# Designing a minibinder for Immunity protein 50

An exposed strand edge poses a two-part chemical problem: its backbone needs hydrogen-bond partners in register, while the surrounding side chains need matching shape and polarity. On this target, Immunity protein 50 from Thermoactinomycetaceae, the strand from F17 to I23 alternated hydrophobic and polar residues, with further aromatics in a nearby loop. The starting 82-residue minibinder paired its first strand with that edge and laid its first helix against the loop.

Nothing was tested at the bench, and all structures and effects on binding are model predictions.

Target sequence: MDYLEMKGLIRSLDYIFDIHFHIDMPYQGLHDPETTPIVDLKGLFLEENRKYEAHIRFIGVGGFYINGFWHGNSPTLDLIDRGEEGWEQRYELDDVEGDIQLYCDKVEVISVKESEILIEKGIIDTKQ

Starting binder: MKDDFLERLMRLYQENRRDPGGGRARSIRIRFRGPDELVIVVERYDPDDPDTTSARRFIARNDDDSVIRQYRNIERYLRDGR

Predicted starting complex, target first:
């Protein structure tokens, strides 16, 4: 998926219901393993009266900030390509409300699938 | 505390990351469940074996007593594994 397609998808998200901050630590032997901060976001959007889940992965994350209310964020998100501005990190995820912010090196759309999650506050799987 | 709980929780996680600080936090996952609950899963490295991890689930409700309690529980888990 190219940048403009990802930007369009991200702008369409109505709710964020799952946020996972983790370190990808690829095996590099026994010396000094490199770490890559990763943020996974899962959100909902509507298209043609159908509800979809998007799973978006931000790789090489810096400057991560999140705050907000308990019923999940209803953000106005935008993915901005900062590459031509000479920034160390190419992408910025911006939120008009200022509740979510990050910079990253790479963005991947992991999956888009039709969802049965109720929009009324997101449904969180509590099974282990 | 409930209005800035997520911000404080992420700061706690960042302060306990293995890189660069050598801390024991591997990951944190936050799921929004209904209007009043957060389900938080924290994954921690075993201090004696970095290839071994454990995880614990914490449920925070939308009130100050709950979020203060869960913040302290997560802090203790990251520190001691308890």
């Amino acid at each position: 998926m190219d940048y403009l397609e990802m930007k369009g998808l991200i702008r369409s998200l109505d709710y964020i219901f799952d946020i996972h901050f983790h370190i990808d630590m690829p095996y590099q032997g026994l010396h000094d393993p490199e770490t890559t901060p990763i943020v996974d976001l899962k959100g909902l959007f509507l298209e043609e009266n159908r509800k979809y889940e998007a799973h978006i992965r931000f790789i090489g994350v810096g400057g991560f900030y999140i705050n907000g209310f308990w019923h999940g964020n209803s953000p106005t998100l935008d993915l901005i390509d900062r590459g031509e501005e000479g920034w160390e990190q190419r992408y910025e995820l911006d939120d008009v409300e200022g509740d979510i912010q990050l910079y990253c090196d790479k963005v991947e759309v992991i999956s888009v699938k039709e969802s049965e999650i109720l929009i009324e506050k997101g449904i969180i799987d509590t099974k282990q | 505390m409930k209005d800035d709980f997520l911000e404080r929780l992420m700061r706690l996680y960042q302060e306990n990351r293995r890189d660069p600080g050598g801390g024991r936090a591997r990951s944190i996952r936050i799921r929004f469940r209904g209007p009043d609950e957060l389900v938080i899963v924290v994954e921690r490295y075993d201090p004696d074996d970095p290839d071994t991890t454990s995880a614990r689930r914490f449920i925070a409700r939308n009130d100050d007593d709950s979020v203060i309690r869960q913040y302290r529980n997560i802090e203790r888990y990251l520190r001691d594994g308890r």

All mutations were in the binder. Each mutant was built from the running best and compared with it, beginning with the starting design.

## 1. Q14M and R31S

Helix residue Q14 rested on target F21, and strand residue R31 lay against target D18. Predicted binding was essentially unchanged, and the starting design stayed the running best. M14 kept the F21 contact and S31 hydrogen-bonded to D18, so each apparently substituted adequately for its predecessor.

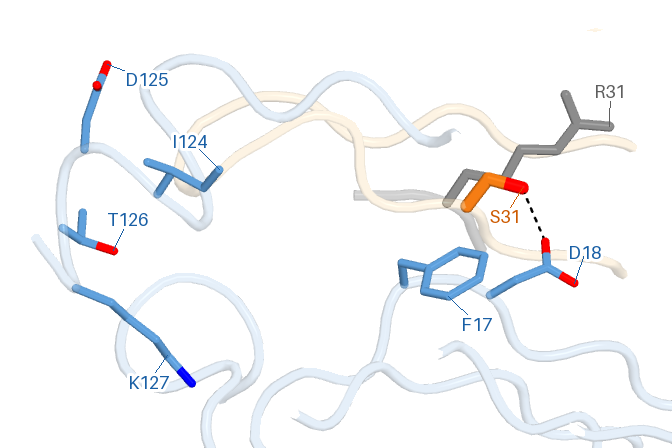
R31S near target F17, D18 and I124, with the old side chain in gray, the new one in orange and target residues in blue. Here and below, any dashes link polar atoms that lie close in one sampled model; the text counts only contacts that most of the models share.

## 2. Q14F, I28H and R31P

Besides the contacts of Q14 with target F21 and R31 with target D18, this mutant involved I28, whose backbone paired with F21. It underperformed severely in silico, yielding no reliable complex. Proline lacks an amide hydrogen and fits strands poorly, making P31 a plausible cause, though not an isolated one.

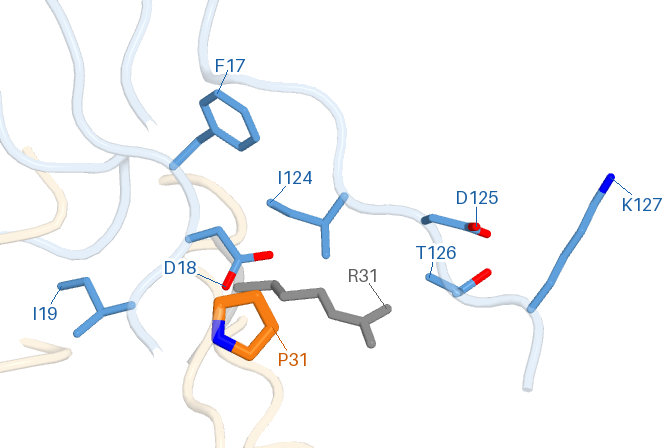
R31P, superposed on the earlier pose, near target F17, D18 and I19.

## 3. R29I and R61Q

On the first strand, R29 formed a salt bridge with target D18 and touched H20, despite the like charge of target K42 nearby. R61 only grazed target W70. The pair was predicted to impair binding sharply. The binder shifted, I29 met target H20 and H22, and binder D19 lost its hydrogen bond to target T35. Removing the salt bridge probably mattered more than changing the peripheral R61.

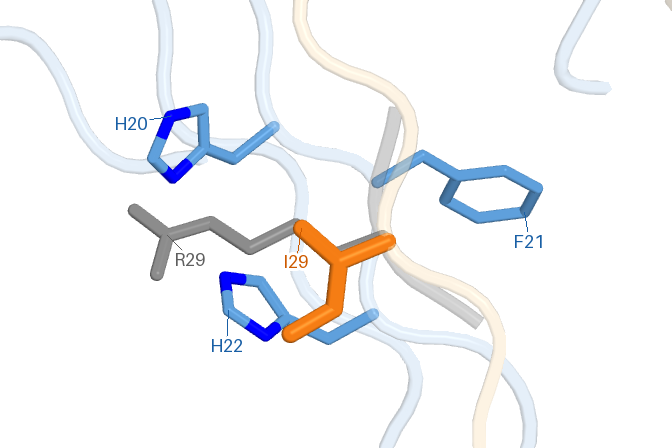
R29I beside target H20, F21 and H22, with the old binder superposed on the new pose.

## 4. S27L, R31D and F32Y

All three lay on the pairing strand: S27 against target H22, R31 against D18, and F32 against F17 and I19. This mutant fell far below the running best in silico, with no dependable docking. D31 could have repelled target D18, and Y32 would have brought a hydroxyl into a hydrophobic contact.

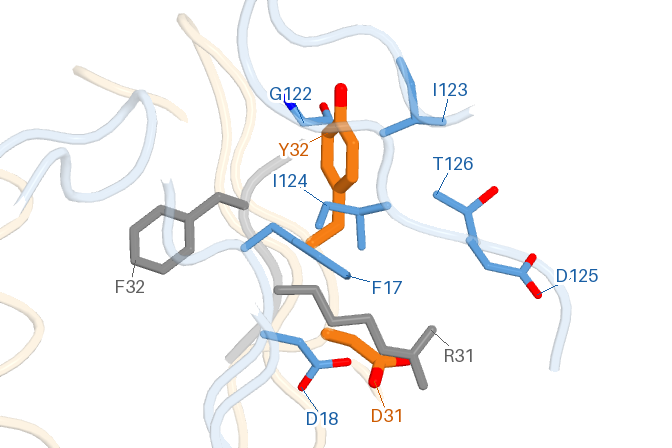
F32Y and R31D, superposed on the earlier pose, near target F17, D18 and I124.

## 5. F5R and R31Y

F5, in the first helix, leaned on target W70, while R31 met target D18. Predicted binding was badly impaired, and the model could not place the binder with certainty. A charge replacing the aromatic contact may have been costly, as may a bulky ring beside D18.

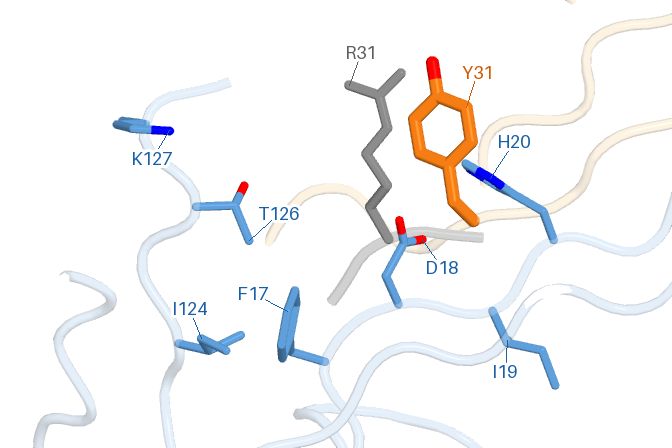
R31Y near target D18, H20 and I124.

## 6. R18F and R31S

The binder's loop residue R18 merely brushed target M25, and R31 lay against target D18. The mutant outperformed in silico and became the running best. F18 nestled against target M25, P33 and T35, and S31 hydrogen-bonded to D18. Binder R26 extended the backbone pairing to target I23, although binder D19 lost T35. Since R31S had appeared in a neutral mutant, the ring's fit to this largely nonpolar patch was the likelier source of the gain.

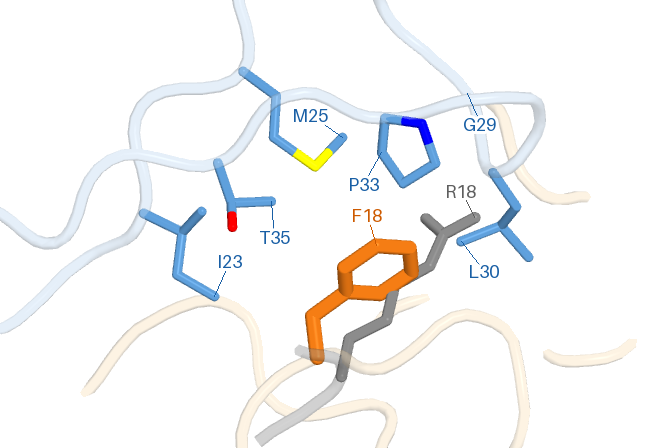
R18F among target I23, M25, P33 and T35.

## 7. F5Y and F32M

F5 contacted target W70, and F32 now lay against target I16 and F17. Together the mutations were predicted to impair binding greatly. Y5 still reached W70. M32 kept the backbone bond to F17, but its side chain moved to target F69, and binder E7 lost target N67. A flexible methionine may have replaced the ring poorly, though the added hydroxyl on Y5 could also have contributed.

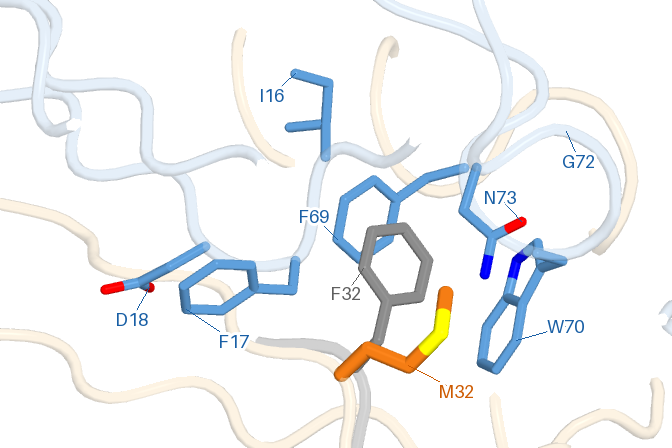
F32M near target I16, F17, F69 and W70.

## 8. A25S and A60S

A25, on the first strand, was marginally in contact with target I23, and A60, on the third, touched target W70. The mutant underperformed by a wide margin in silico and gave no trustworthy pose. The contacts did not explain so large an effect from two added hydroxyls.

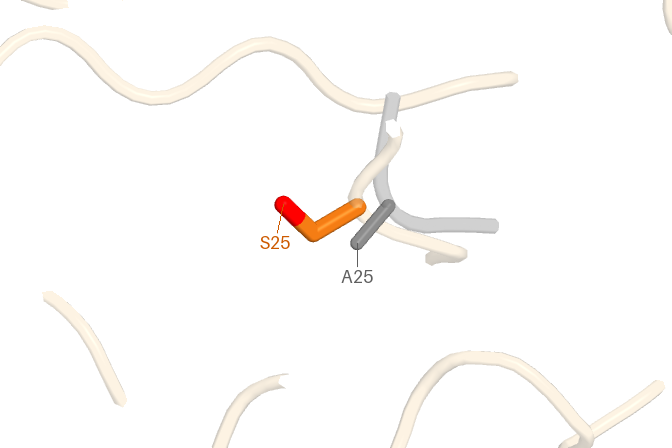
A25S, with no target residue close enough to be drawn.

## 9. Y13F, Q14M and V67A

Y13 and Q14 both lay against target F21, and hydrogen-bonded to the backbones of target F21 and F64, respectively. V67, in the second helix, touched target W70. The combination was predicted to improve binding and was carried forward. F13 contacted target F21 and I23, M14 stayed on F21, and A67 had no stable partner. A more hydrophobic helix face may have outweighed the lost hydrogen bonds, but no single mutation could be credited.

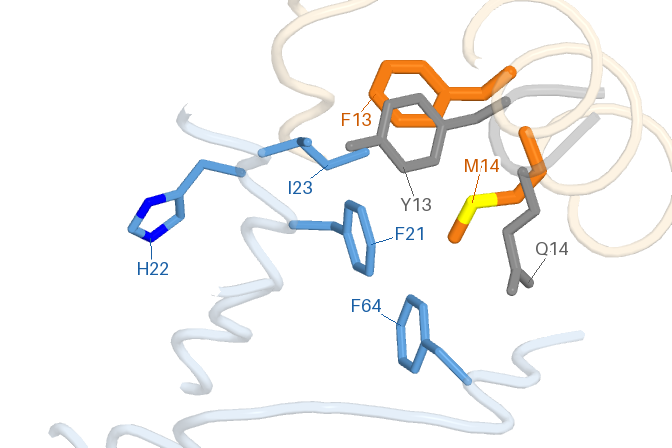
Y13F and Q14M near target F21, I23 and F64.

## 10. I28K, R33A and L38P

I28 paired with the backbone of target F21, R33 skimmed target G122 and I124, and L38 rested on target F69. In silico the mutant underperformed drastically, with no credible binding mode. Proline in the second strand and a charge at a hydrophobic position in the first could each have disturbed the binder's sheet.

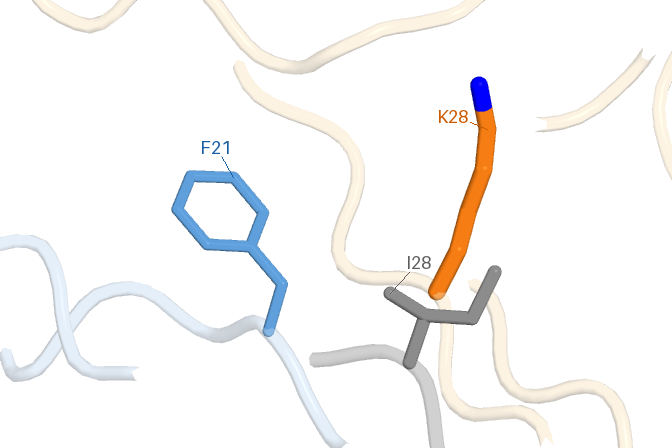
I28K beside target F21.

## 11. D4S and Y45W

D4 made only glancing contact with target N67. Y45, on the second strand, touched target M25 and hydrogen-bonded to its backbone. This pair underperformed in silico. S4 remained peripheral, W45 scarcely reached M25, and binder D3 and E7 lost backbone bonds to target N67 and I66. Tryptophan probably could not reproduce the tyrosine's fit and hydroxyl bond.

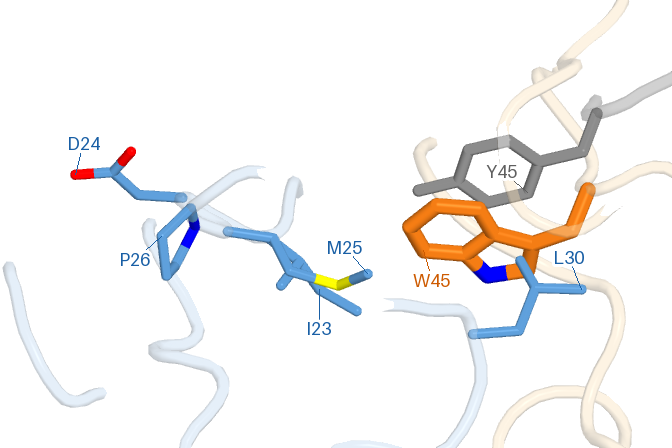
Y45W near target D24, M25 and P26.

## 12. I28Y and Y45G

I28 was backbone-paired with target F21, while Y45 held target M25. The model predicted impaired binding. Y28 preserved the pairing, but G45 made no lasting contact. As in the previous mutant, losing the tyrosine's hold on M25 was a reasonable explanation, although Y28 may have shared the cost.

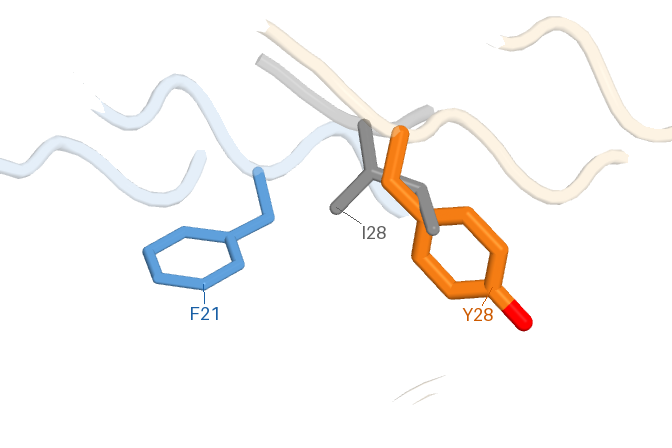
I28Y beside target F21.

## 13. R29E and S31D

Both residues engaged target D18, R29 through a salt bridge and S31 through a hydrogen bond. The mutations were predicted to impair binding heavily. The binder moved, with E29 hydrogen-bonding to target H22 and D31 sitting close to D18. Replacing both partners of an aspartate with acids likely turned attraction into repulsion.

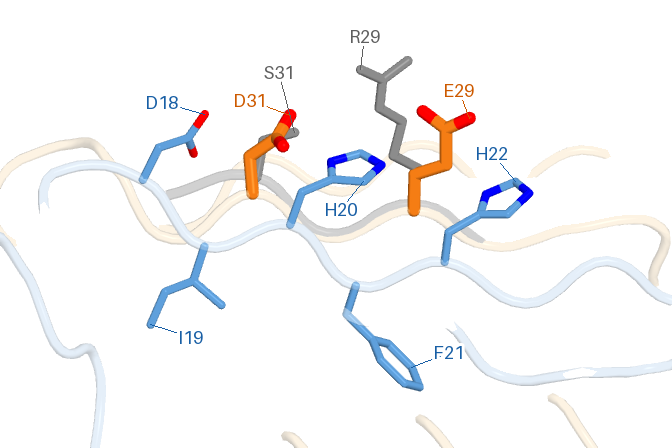
R29E and S31D near target D18, H20 and H22, with the old binder superposed on the new pose.

## 14. L6Y, F13P and R17V

L6 contacted target I66 and N67, F13 covered target F21 and I23, and loop residue R17 also met I23. The mutant was far behind the running best in silico. In an altered pose, Y6 reached target F69, P13 and V17 had no persistent partners, and binder D3 and E7 lost backbone bonds to the target loop. Proline may have distorted the first helix.

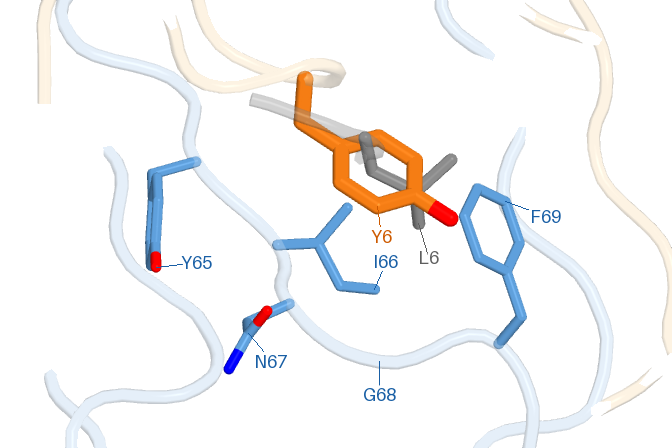
L6Y near target I66, N67 and F69, with the old binder superposed on the new pose.

## 15. D4S, F13L and V41T

D4 sat at the fringe of target N67, F13 lay on target F21 and I23, and V41 had no regular target partner. The mutant performed about level in silico and was not adopted. L13 lost the ring's contacts, while S4 and T41 added none. Binder M10 gained target F21 and binder R24 formed a salt bridge with target D24, perhaps in compensation.

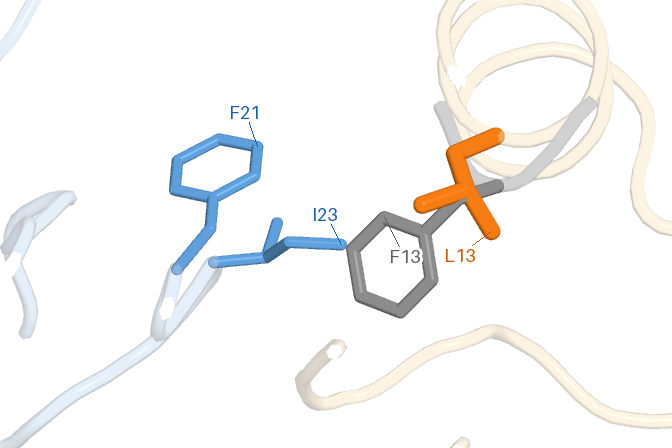
F13L near target F21 and I23.

## 16. R29T and P35H

R29 supplied the salt bridge to target D18, and loop residue P35 made a backbone hydrogen bond to target H71. Binding was predicted to be impaired. T29 hydrogen-bonded to target H20, H35 just reached target I123, and the binder shifted. Every replacement of R29 had accompanied a shift, suggesting that its salt bridge helped position the strand, though none was tested alone.

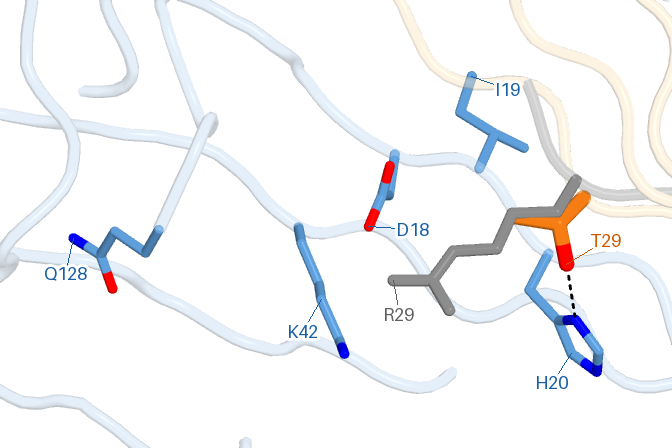
R29T near target D18, H20 and K42.

## 17. P20V and A67L

Neither P20, in a loop, nor A67, in the second helix, had a consistent target contact. This mutant outperformed in silico and took over as the running best. L67 reached target W70, probably because its longer side chain bridged the gap to the indole. V20 had no stable partner, but nearby F18 gained target I23, M25 and T35, so a change in the loop may also have helped.

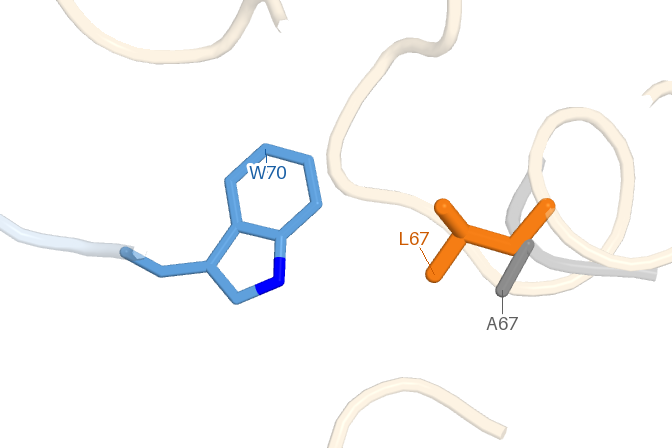
A67L beside target W70.

## 18. F13H, F18P and G34Y

F13 rested on target F21, F18 spanned target I23, M25 and T35, and G34 lay at the edge of target I123 and I124. A steep loss of binding was predicted. H13 retained F21 and Y34 met I123, but P18 touched target L30 in place of the former patch. Losing that aromatic cover was a likely contributor.

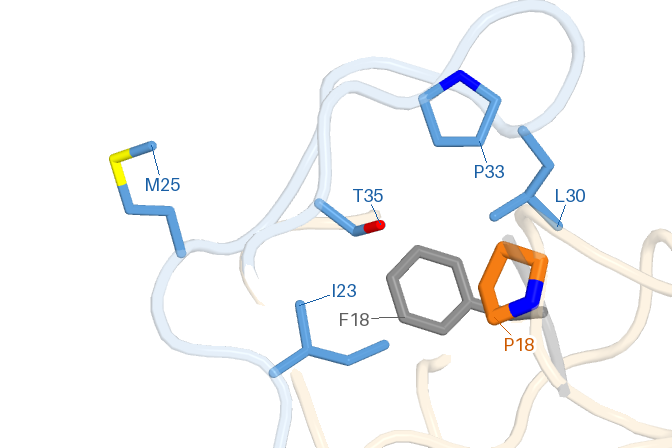
F18P near target I23, M25, L30 and T35.

## What the target wants from a binder

Mutant 17 was the overall best. It carried Y13F, Q14M, R18F, P20V, R31S and V67L, and far outperformed the starting design in silico, with a confidently modelled interface.

Final binder: MKDDFLERLMRLFMENRFDVGGGRARSIRISFRGPDELVIVVERYDPDDPDTTSARRFIARNDDDSLIRQYRNIERYLRDGR

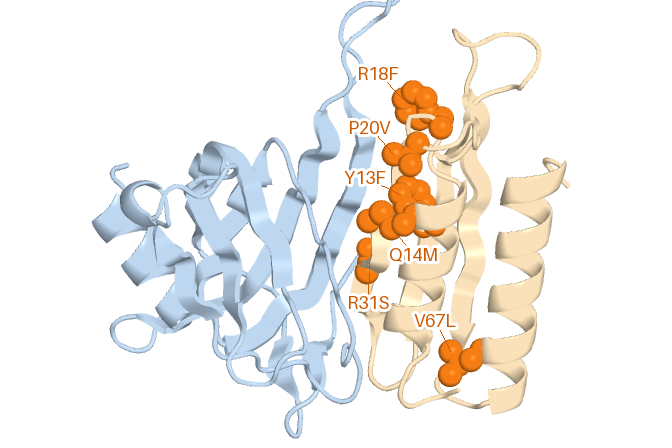
The final complex, with the target in pale blue, the binder in pale orange and side chains that differ from the start as orange spheres.

The predictions favored an intact edge strand, with binder positions 26, 28, 30 and 32 pairing with the backbones of target I23, F21, I19 and F17. Target D18 was best served by arginine at binder position 29 and serine or arginine at 31.

Around that strand, they favored hydrophobic cover. Binder F13 and M14 lay on target F21, though leucine at 13 was tolerated in one combination. Binder F18 covered target I23, M25 and T35, and binder Y45 also met M25. Binder F32, L38 and L67 gathered around target W70, while L6, E7 and M10 held the target loop from F64 to F69, partly through the backbone of E7.

The predictions disfavored acids facing target D18, prolines in the binder's strands or first helix, and replacement of binder F5, F18, I28, R29, F32 or Y45. Because every mutant combined mutations, these preferences remain inferences about individual positions.